# Designing a nanobody against a ParE-like toxin domain

The target is a ParE-like toxin domain-containing protein from the PVC group.

Target sequence: MTSHALKSFWKCYDKLPAHIQKLADKNFALFKGNPWHPSLGFSKKGEIYTVEIGRSYRALARERNGHYYWFWIGTHEEYNKFQF

Starting nanobody, numbered sequentially along the chain: QVQLVESGGGSVQAGGSLRLSCAASGRIFFLEASAWFRQAPGKERENVAVIRWDGGSTYYAESVKGRFTISRDNAKNTVYLQMNSLKPEDTAVYYCAALRSFIDDLTPAENYDYWGQGTQVTVSS

Folding the sequences together gives this model.
Amino acid sequence: MTSHALKSFWKCYDKLPAHIQKLADKNFALFKGNPWHPSLGFSKKGEIYTVEIGRSYRALARERNGHYYWFWIGTHEEYNKFQF
Amino acid sequence: QVQLVESGGGSVQAGGSLRLSCAASGRIFFLEASAWFRQAPGKERENVAVIRWDGGSTYYAESVKGRFTISRDNAKNTVYLQMNSLKPEDTAVYYCAALRSFIDDLTPAENYDYWGQGTQVTVSS
């Protein structure tokens, strides 16, 4: 499964605490090997895919032709306000 | 925390060939693409070639099509630029660059996240 990050994702990522950046890196390595790895909490809400980055963070993607394009990462609180 | 190291530059006669190498190290997991840029004296830095890390799709500046080939060795995390049929106009400092974001064409220098220090290529008539 092919995973890509968009510029908008990196803009969000660069503002994260360093320990969350490291956890995101670990989780995206897991996603590349197995999107269904249990620690990822990979799921779909509407047309948007989400993974968990620890307890308090989420990342969002759109899918096209089996490729996932990650466009955002942020706190669980921000995620809850996201309109799907 | 990505380091890019170029090698293989030098002087060559017109019509000759050179192969540049760019070794990548550090937190390279998220790299989406590598590129070669060049800057001749008095000119802007020019994107010469791009290779995507997934699938190996390649893109070239019109000025080098048919003469230059970009390639990647996944096992060595190294990107190459094979330069054939070299012309004096190819004289420049060549820079390796890498990018974390998805792209599907040549992209301006300001979009690249990581840069090497450059290697000089000189083509004499």

All structures and binding outcomes here are computed predictions, not measurements.

## CDR3 and CDR1 along the target's N-terminal stretch

Q: Would F102D, in the binder's CDR3, disrupt binding to the target?

A: No, it is predicted to enhance binding, so this design becomes the current lead. Like Phe102, Asp102 lies against the target's His4 and Tyr69 and hydrogen-bonds backbone to backbone with Ala5. It also reaches target Leu6. Several CDR1 contacts shift too, so the source of the gain is unclear.

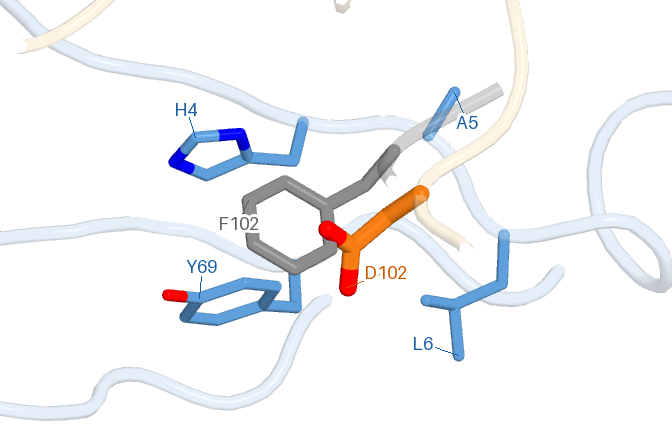
F102D beside target His4, Ala5, Leu6 and Tyr69, with the old side chain gray, the new one orange and target residues blue. Throughout, dashed lines are the polar contacts of just the one model drawn; a bond that most other predictions lack is treated as absent in the text.

Q: Claim: the E32F variant binds better than the current lead. Agree or disagree?

A: Disagree; it is predicted to bind far worse. Glu32 in CDR1 hydrogen-bonds to target His4, which a phenyl ring cannot do. The variant has no reliable modeled placement, so losing that bond is only a plausible cause. Glu32 stays.

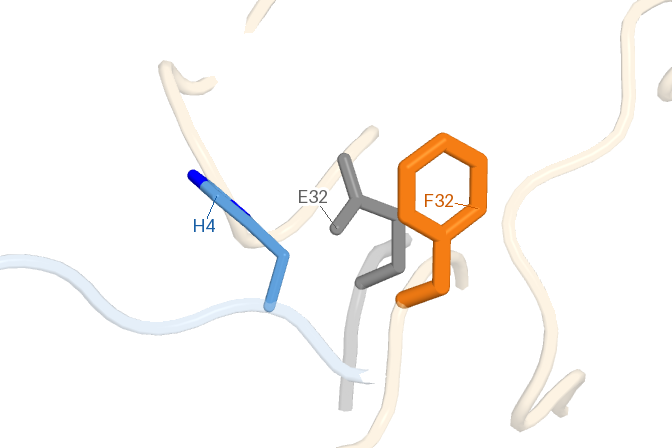
E32F near target His4.

Q: How does S101Y change binding to the target?

A: It severely erodes predicted binding and is dropped. Ser101 in CDR3 only grazes the target's Ala5, Leu6, Lys7 and Trp10. Tyrosine may be too large for this space, though the variant's placement is too uncertain to tell.

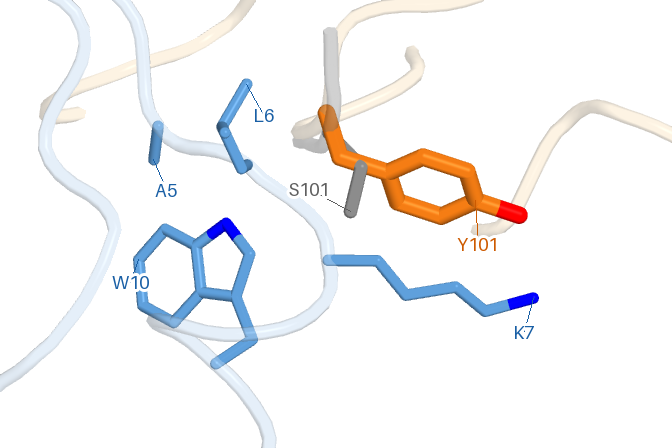
S101Y near target Ala5, Leu6, Lys7 and Trp10.

## The target's helices

Q: Would R27F, in CDR1, likely compromise the binder's hold on the target?

A: Unlikely; the predicted hold tightens, and the swap joins the lead. Arg27 forms a salt bridge with target Asp25 and a hydrogen bond with Gln21. Phe27 gives up both and rests against Asp25 and Phe28. The binder's Phe29 also shifts from target Asp25 and Ala29 to Ser3, Phe28 and Lys32. Clustering rings around Phe28 may be worth more than the polar bonds, which compete with water.

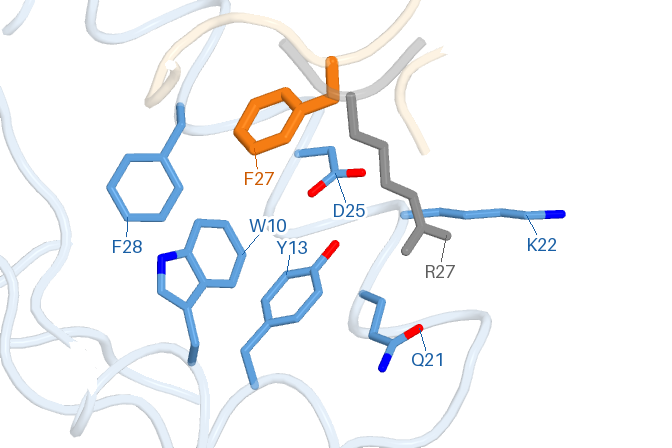
R27F with target Gln21, Asp25 and Phe28.

Q: Does R100L, in CDR3, impair binding?

A: Yes, predicted binding is impaired, so Arg100 stays. Leucine still leans on target Trp10 and keeps the backbone hydrogen bond to it. Being uncharged, it loses arginine's salt bridge with target Asp14, the likely cost.

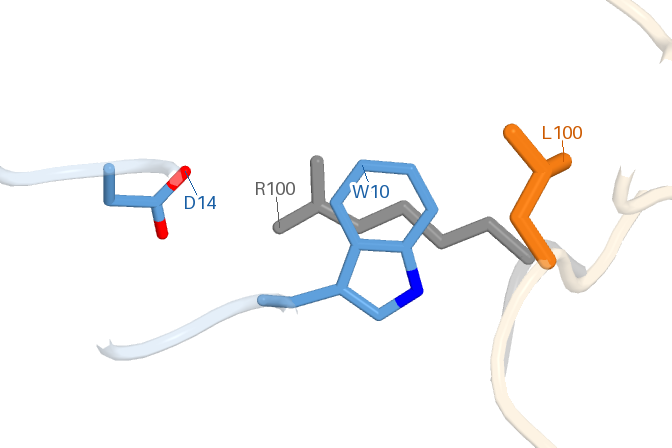
R100L with target Trp10 and Asp14.

Q: Would F27A+F30A+S101T disrupt binding?

A: Yes, modeled binding weakens, and none of the swaps is kept at this step. Ala27 loses target Phe28. Phe30 in CDR1 nestles among the target's Ser3, His4, Ala5, Phe9, Trp10, Phe28 and Trp70, whereas Ala30 merely brushes Ala5 and Trp10. Thr101 gains firmer contact with target Lys7 and Trp10. Removing the rings probably hurts, but the three effects cannot be separated.

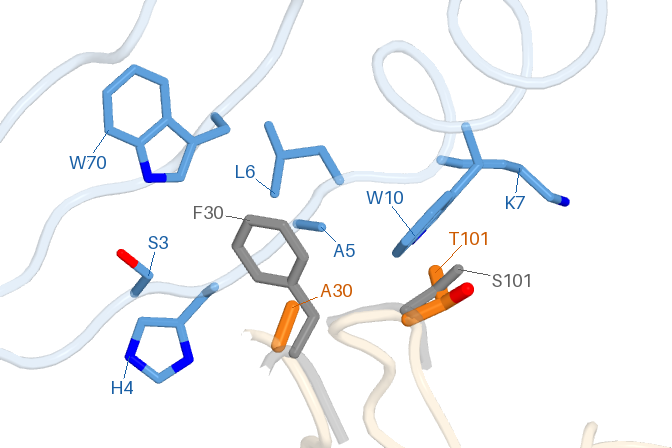
F30A+S101T with target Ser3, His4, Ala5, Lys7, Trp10 and Trp70.

Q: Claim: the R100I variant outbinds the current lead. Agree or disagree?

A: Disagree; it is expected to bind far worse and is discarded. Like leucine, isoleucine keeps the contacts with target Trp10 and forfeits the Asp14 salt bridge. The contacts do not explain why this drop is steeper.

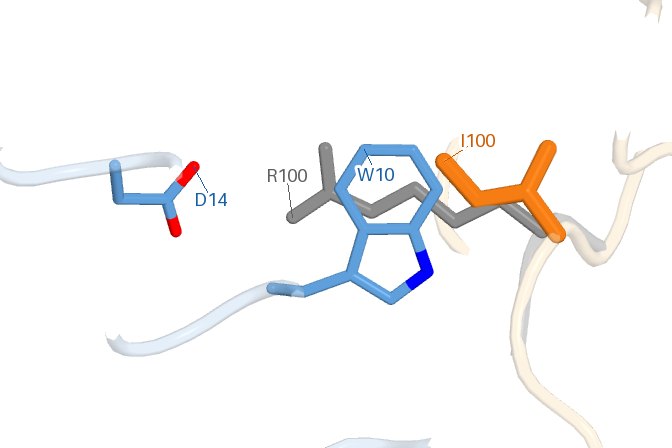
R100I with target Trp10 and Asp14.

Q: How does R100Y change binding?

A: It sharply erodes predicted binding, and Arg100 remains. The variant has no dependable position on the target. All three replacements lack a positive charge, which suggests that pairing with target Asp14 matters.

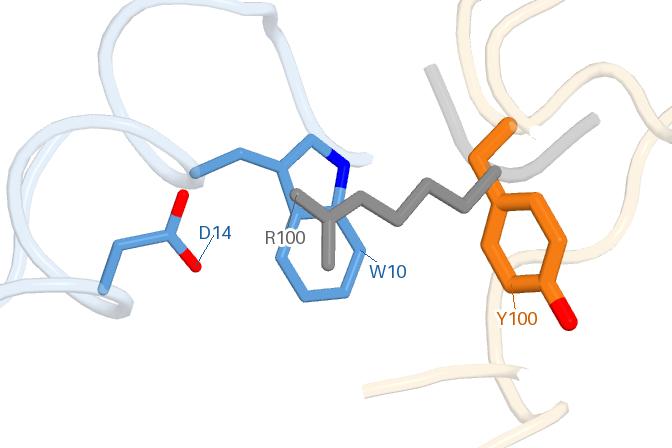
R100Y near target Trp10 and Asp14.

Q: Would F27N likely compromise the binder's hold?

A: Yes, the predicted hold loosens, so Phe27 stays. Asn27 adds a hydrogen bond to target Asp25 but no longer reaches Phe28. As with arginine, a polar bond here seems a poor substitute for ring contact.

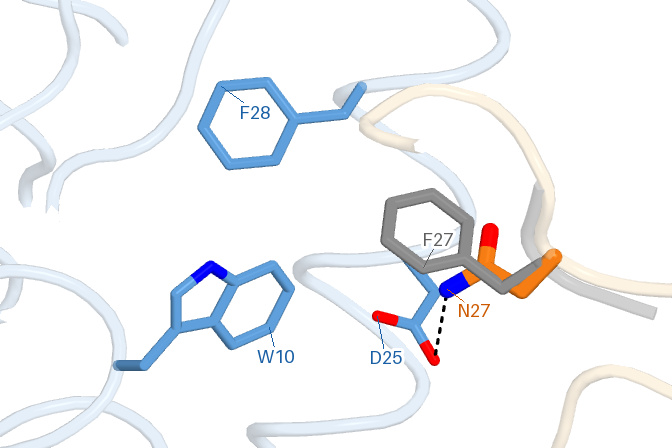
F27N with target Trp10, Asp25 and Phe28.

## The target's N-terminal strand and the Phe28 patch

Q: Does D102Y impair binding?

A: No, it improves predicted binding and enters the lead. In the design it replaces, Asp102 rests only on target His4, alongside its backbone bond to Ala5. Tyr102 keeps both and also covers Leu6 and Tyr69. Broader coverage may help, but a ring cannot be the whole explanation, since aspartate earlier beats phenylalanine here.

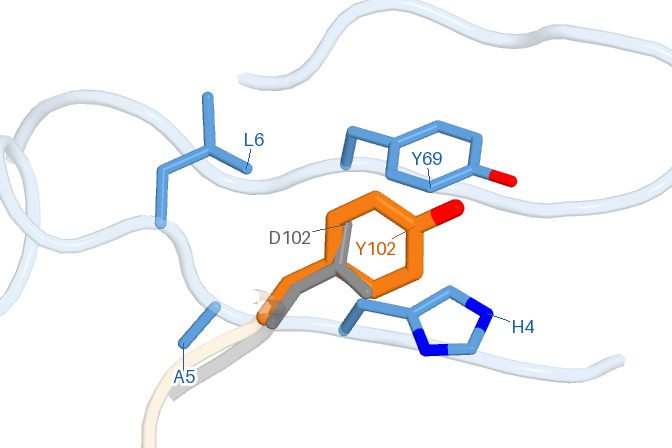
D102Y with target His4, Ala5, Leu6 and Tyr69.

Q: Would F27Y disrupt binding?

A: Yes, predicted binding falls steeply, and the lead is unchanged. Tyr27 loses target Phe28 and only skims Asp25. The binder's Phe29 and Phe30 lose target Ser3, and Phe30 also loses His4. A new hydrogen bond from binder Asn111 to target Lys7 does not compensate. The added hydroxyl may fit poorly and displace CDR1.

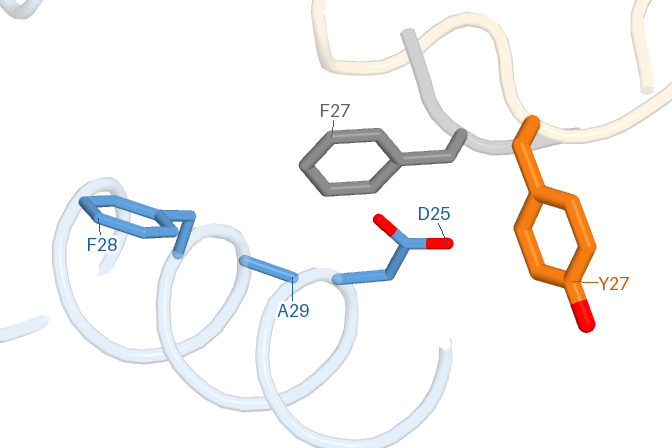
F27Y with target Asp25, Phe28 and Ala29.

Q: Claim: the F29R variant is a better binder than the current lead. Agree or disagree?

A: Disagree; it is predicted to bind worse and is set aside. Phe29 lies against the target's Ser3, Phe28 and Lys32, while Arg29 just grazes Ala29. Binder Phe27 also loses Phe28, suggesting that the two rings support each other. A positive charge near Lys32 may be unfavorable too.

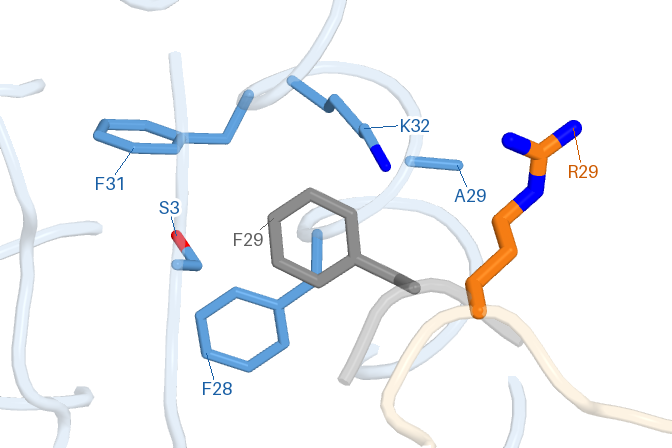
F29R with target Ser3, Phe28, Ala29 and Lys32.

Q: How does F29Y+D54L+S101T change binding?

A: It boosts predicted binding, and all three swaps carry forward. Tyr29 keeps phenylalanine's contacts and, with its added hydroxyl, hydrogen-bonds to target Ser3 and the backbone of Met1. Thr101 settles against target Lys7 and Trp10, although binder Ile103 loses Lys7. In CDR2, Leu54 makes only glancing contact with target Thr2, His4 and His67, as Asp54 does. No single swap can be given the credit.

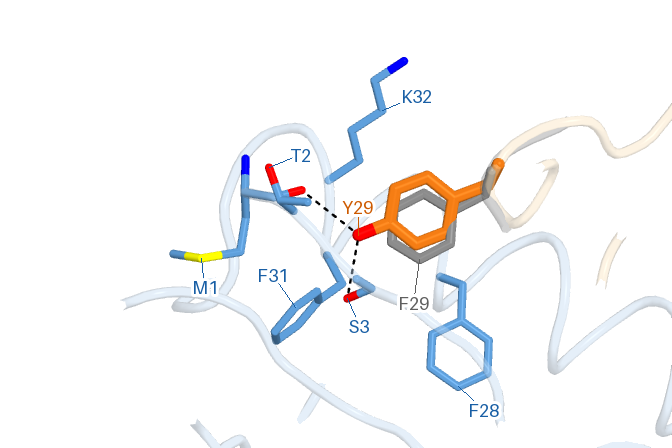
F29Y with target Met1, Ser3, Phe28 and Lys32.

Q: Would F27Y+L54I+T101A likely compromise the binder's hold?

A: Yes, the predicted hold weakens greatly, and the set is dropped. Tyr27 again misses target Phe28, and Ala101 keeps Lys7 but loses Trp10. Ile54 gains contact with target Thr2 and His4, and binder Ile103 regains Lys7. F27Y is very costly alone and might account for the drop, leaving the other swaps' effects unknown.

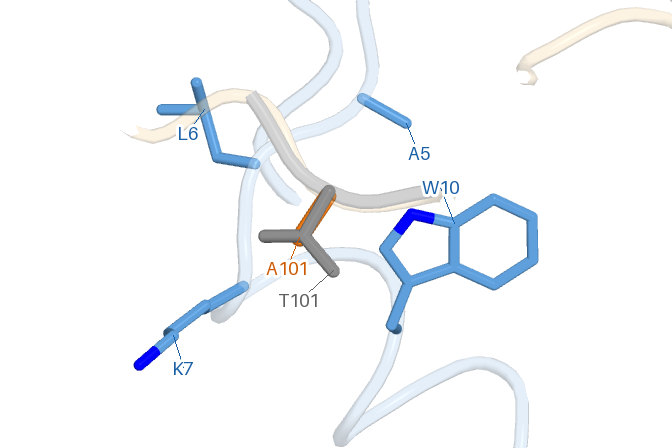
T101A with target Ala5, Leu6, Lys7 and Trp10.

## Around the target's His4, Lys7 and Trp10

Q: Does E32L impair binding?

A: Yes, modeled binding suffers, so Glu32 stays. Glutamate touches and hydrogen-bonds to target His4, whereas Leu32 makes no lasting target contact. Binder Tyr29 also loses its bond to target Met1. Together with E32F, this suggests that His4 needs a polar partner here.

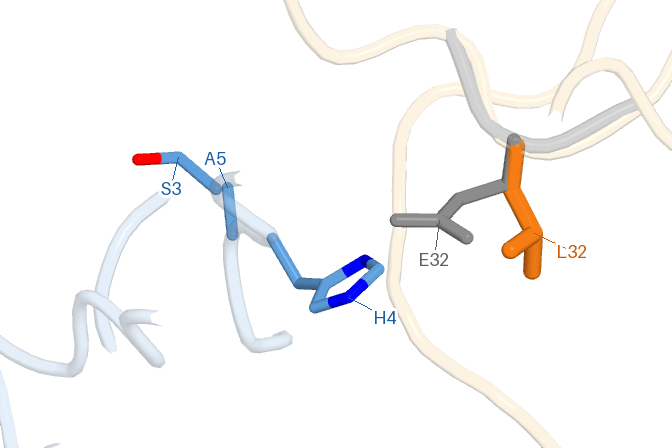
E32L with target Ser3, His4 and Ala5.

Q: Would T101I disrupt binding?

A: Yes, predicted binding is badly disrupted, and Thr101 is kept. Both side chains lie against target Lys7 and Trp10, so the contacts do not explain the loss. Given the S101Y result, room may be limited here.

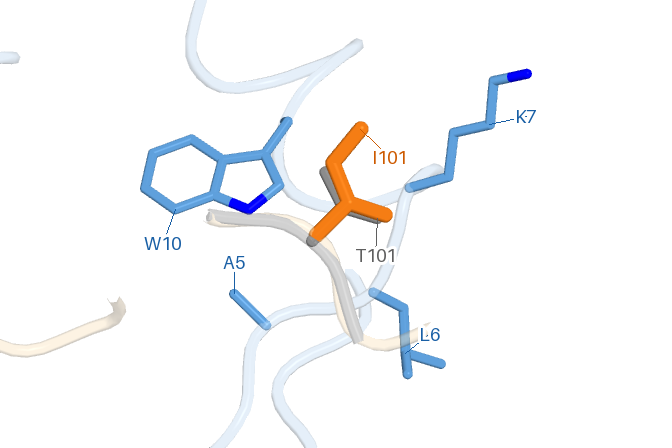
T101I with target Ala5, Leu6, Lys7 and Trp10.

## The whole interface

The best design is the current lead, carrying R27F+F29Y+D54L+S101T+F102Y. It is predicted to bind far better than the start, with a confidently modeled interface.

Final sequence: QVQLVESGGGSVQAGGSLRLSCAASGFIYFLEASAWFRQAPGKERENVAVIRWLGGSTYYAESVKGRFTISRDNAKNTVYLQMNSLKPEDTAVYYCAALRTYIDDLTPAENYDYWGQGTQVTVSS

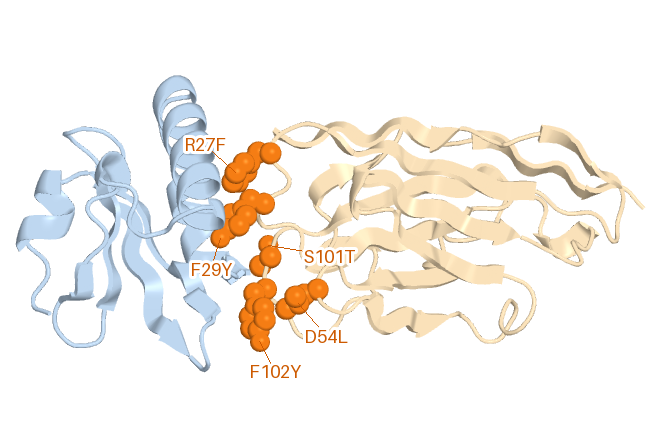
The final complex, with the target pale blue, the binder pale orange and side chains that differ from the start as orange spheres.

In CDR1, the predictions favor an aromatic cluster around target Phe28. Position 27 does best with phenylalanine, and worse with arginine, asparagine or tyrosine. Position 29 suits a ring over arginine, with tyrosine adding hydrogen bonds to the target's N-terminus. Phe30 has the broadest contacts, though it is never changed alone. Position 32 favors glutamate, bonded to target His4, over leucine or phenylalanine.

In CDR3, the predictions favor Arg100, which spans target Trp10 and Asp14, over every uncharged replacement tried. Position 101 suits a small polar residue such as serine or threonine, so avoid isoleucine and tyrosine there. Position 102 bonds to target Ala5 through its backbone and accepts varied side chains, with tyrosine favored across His4, Leu6 and Tyr69. Position 54 in CDR2 lies at the fringe and shows no clear preference.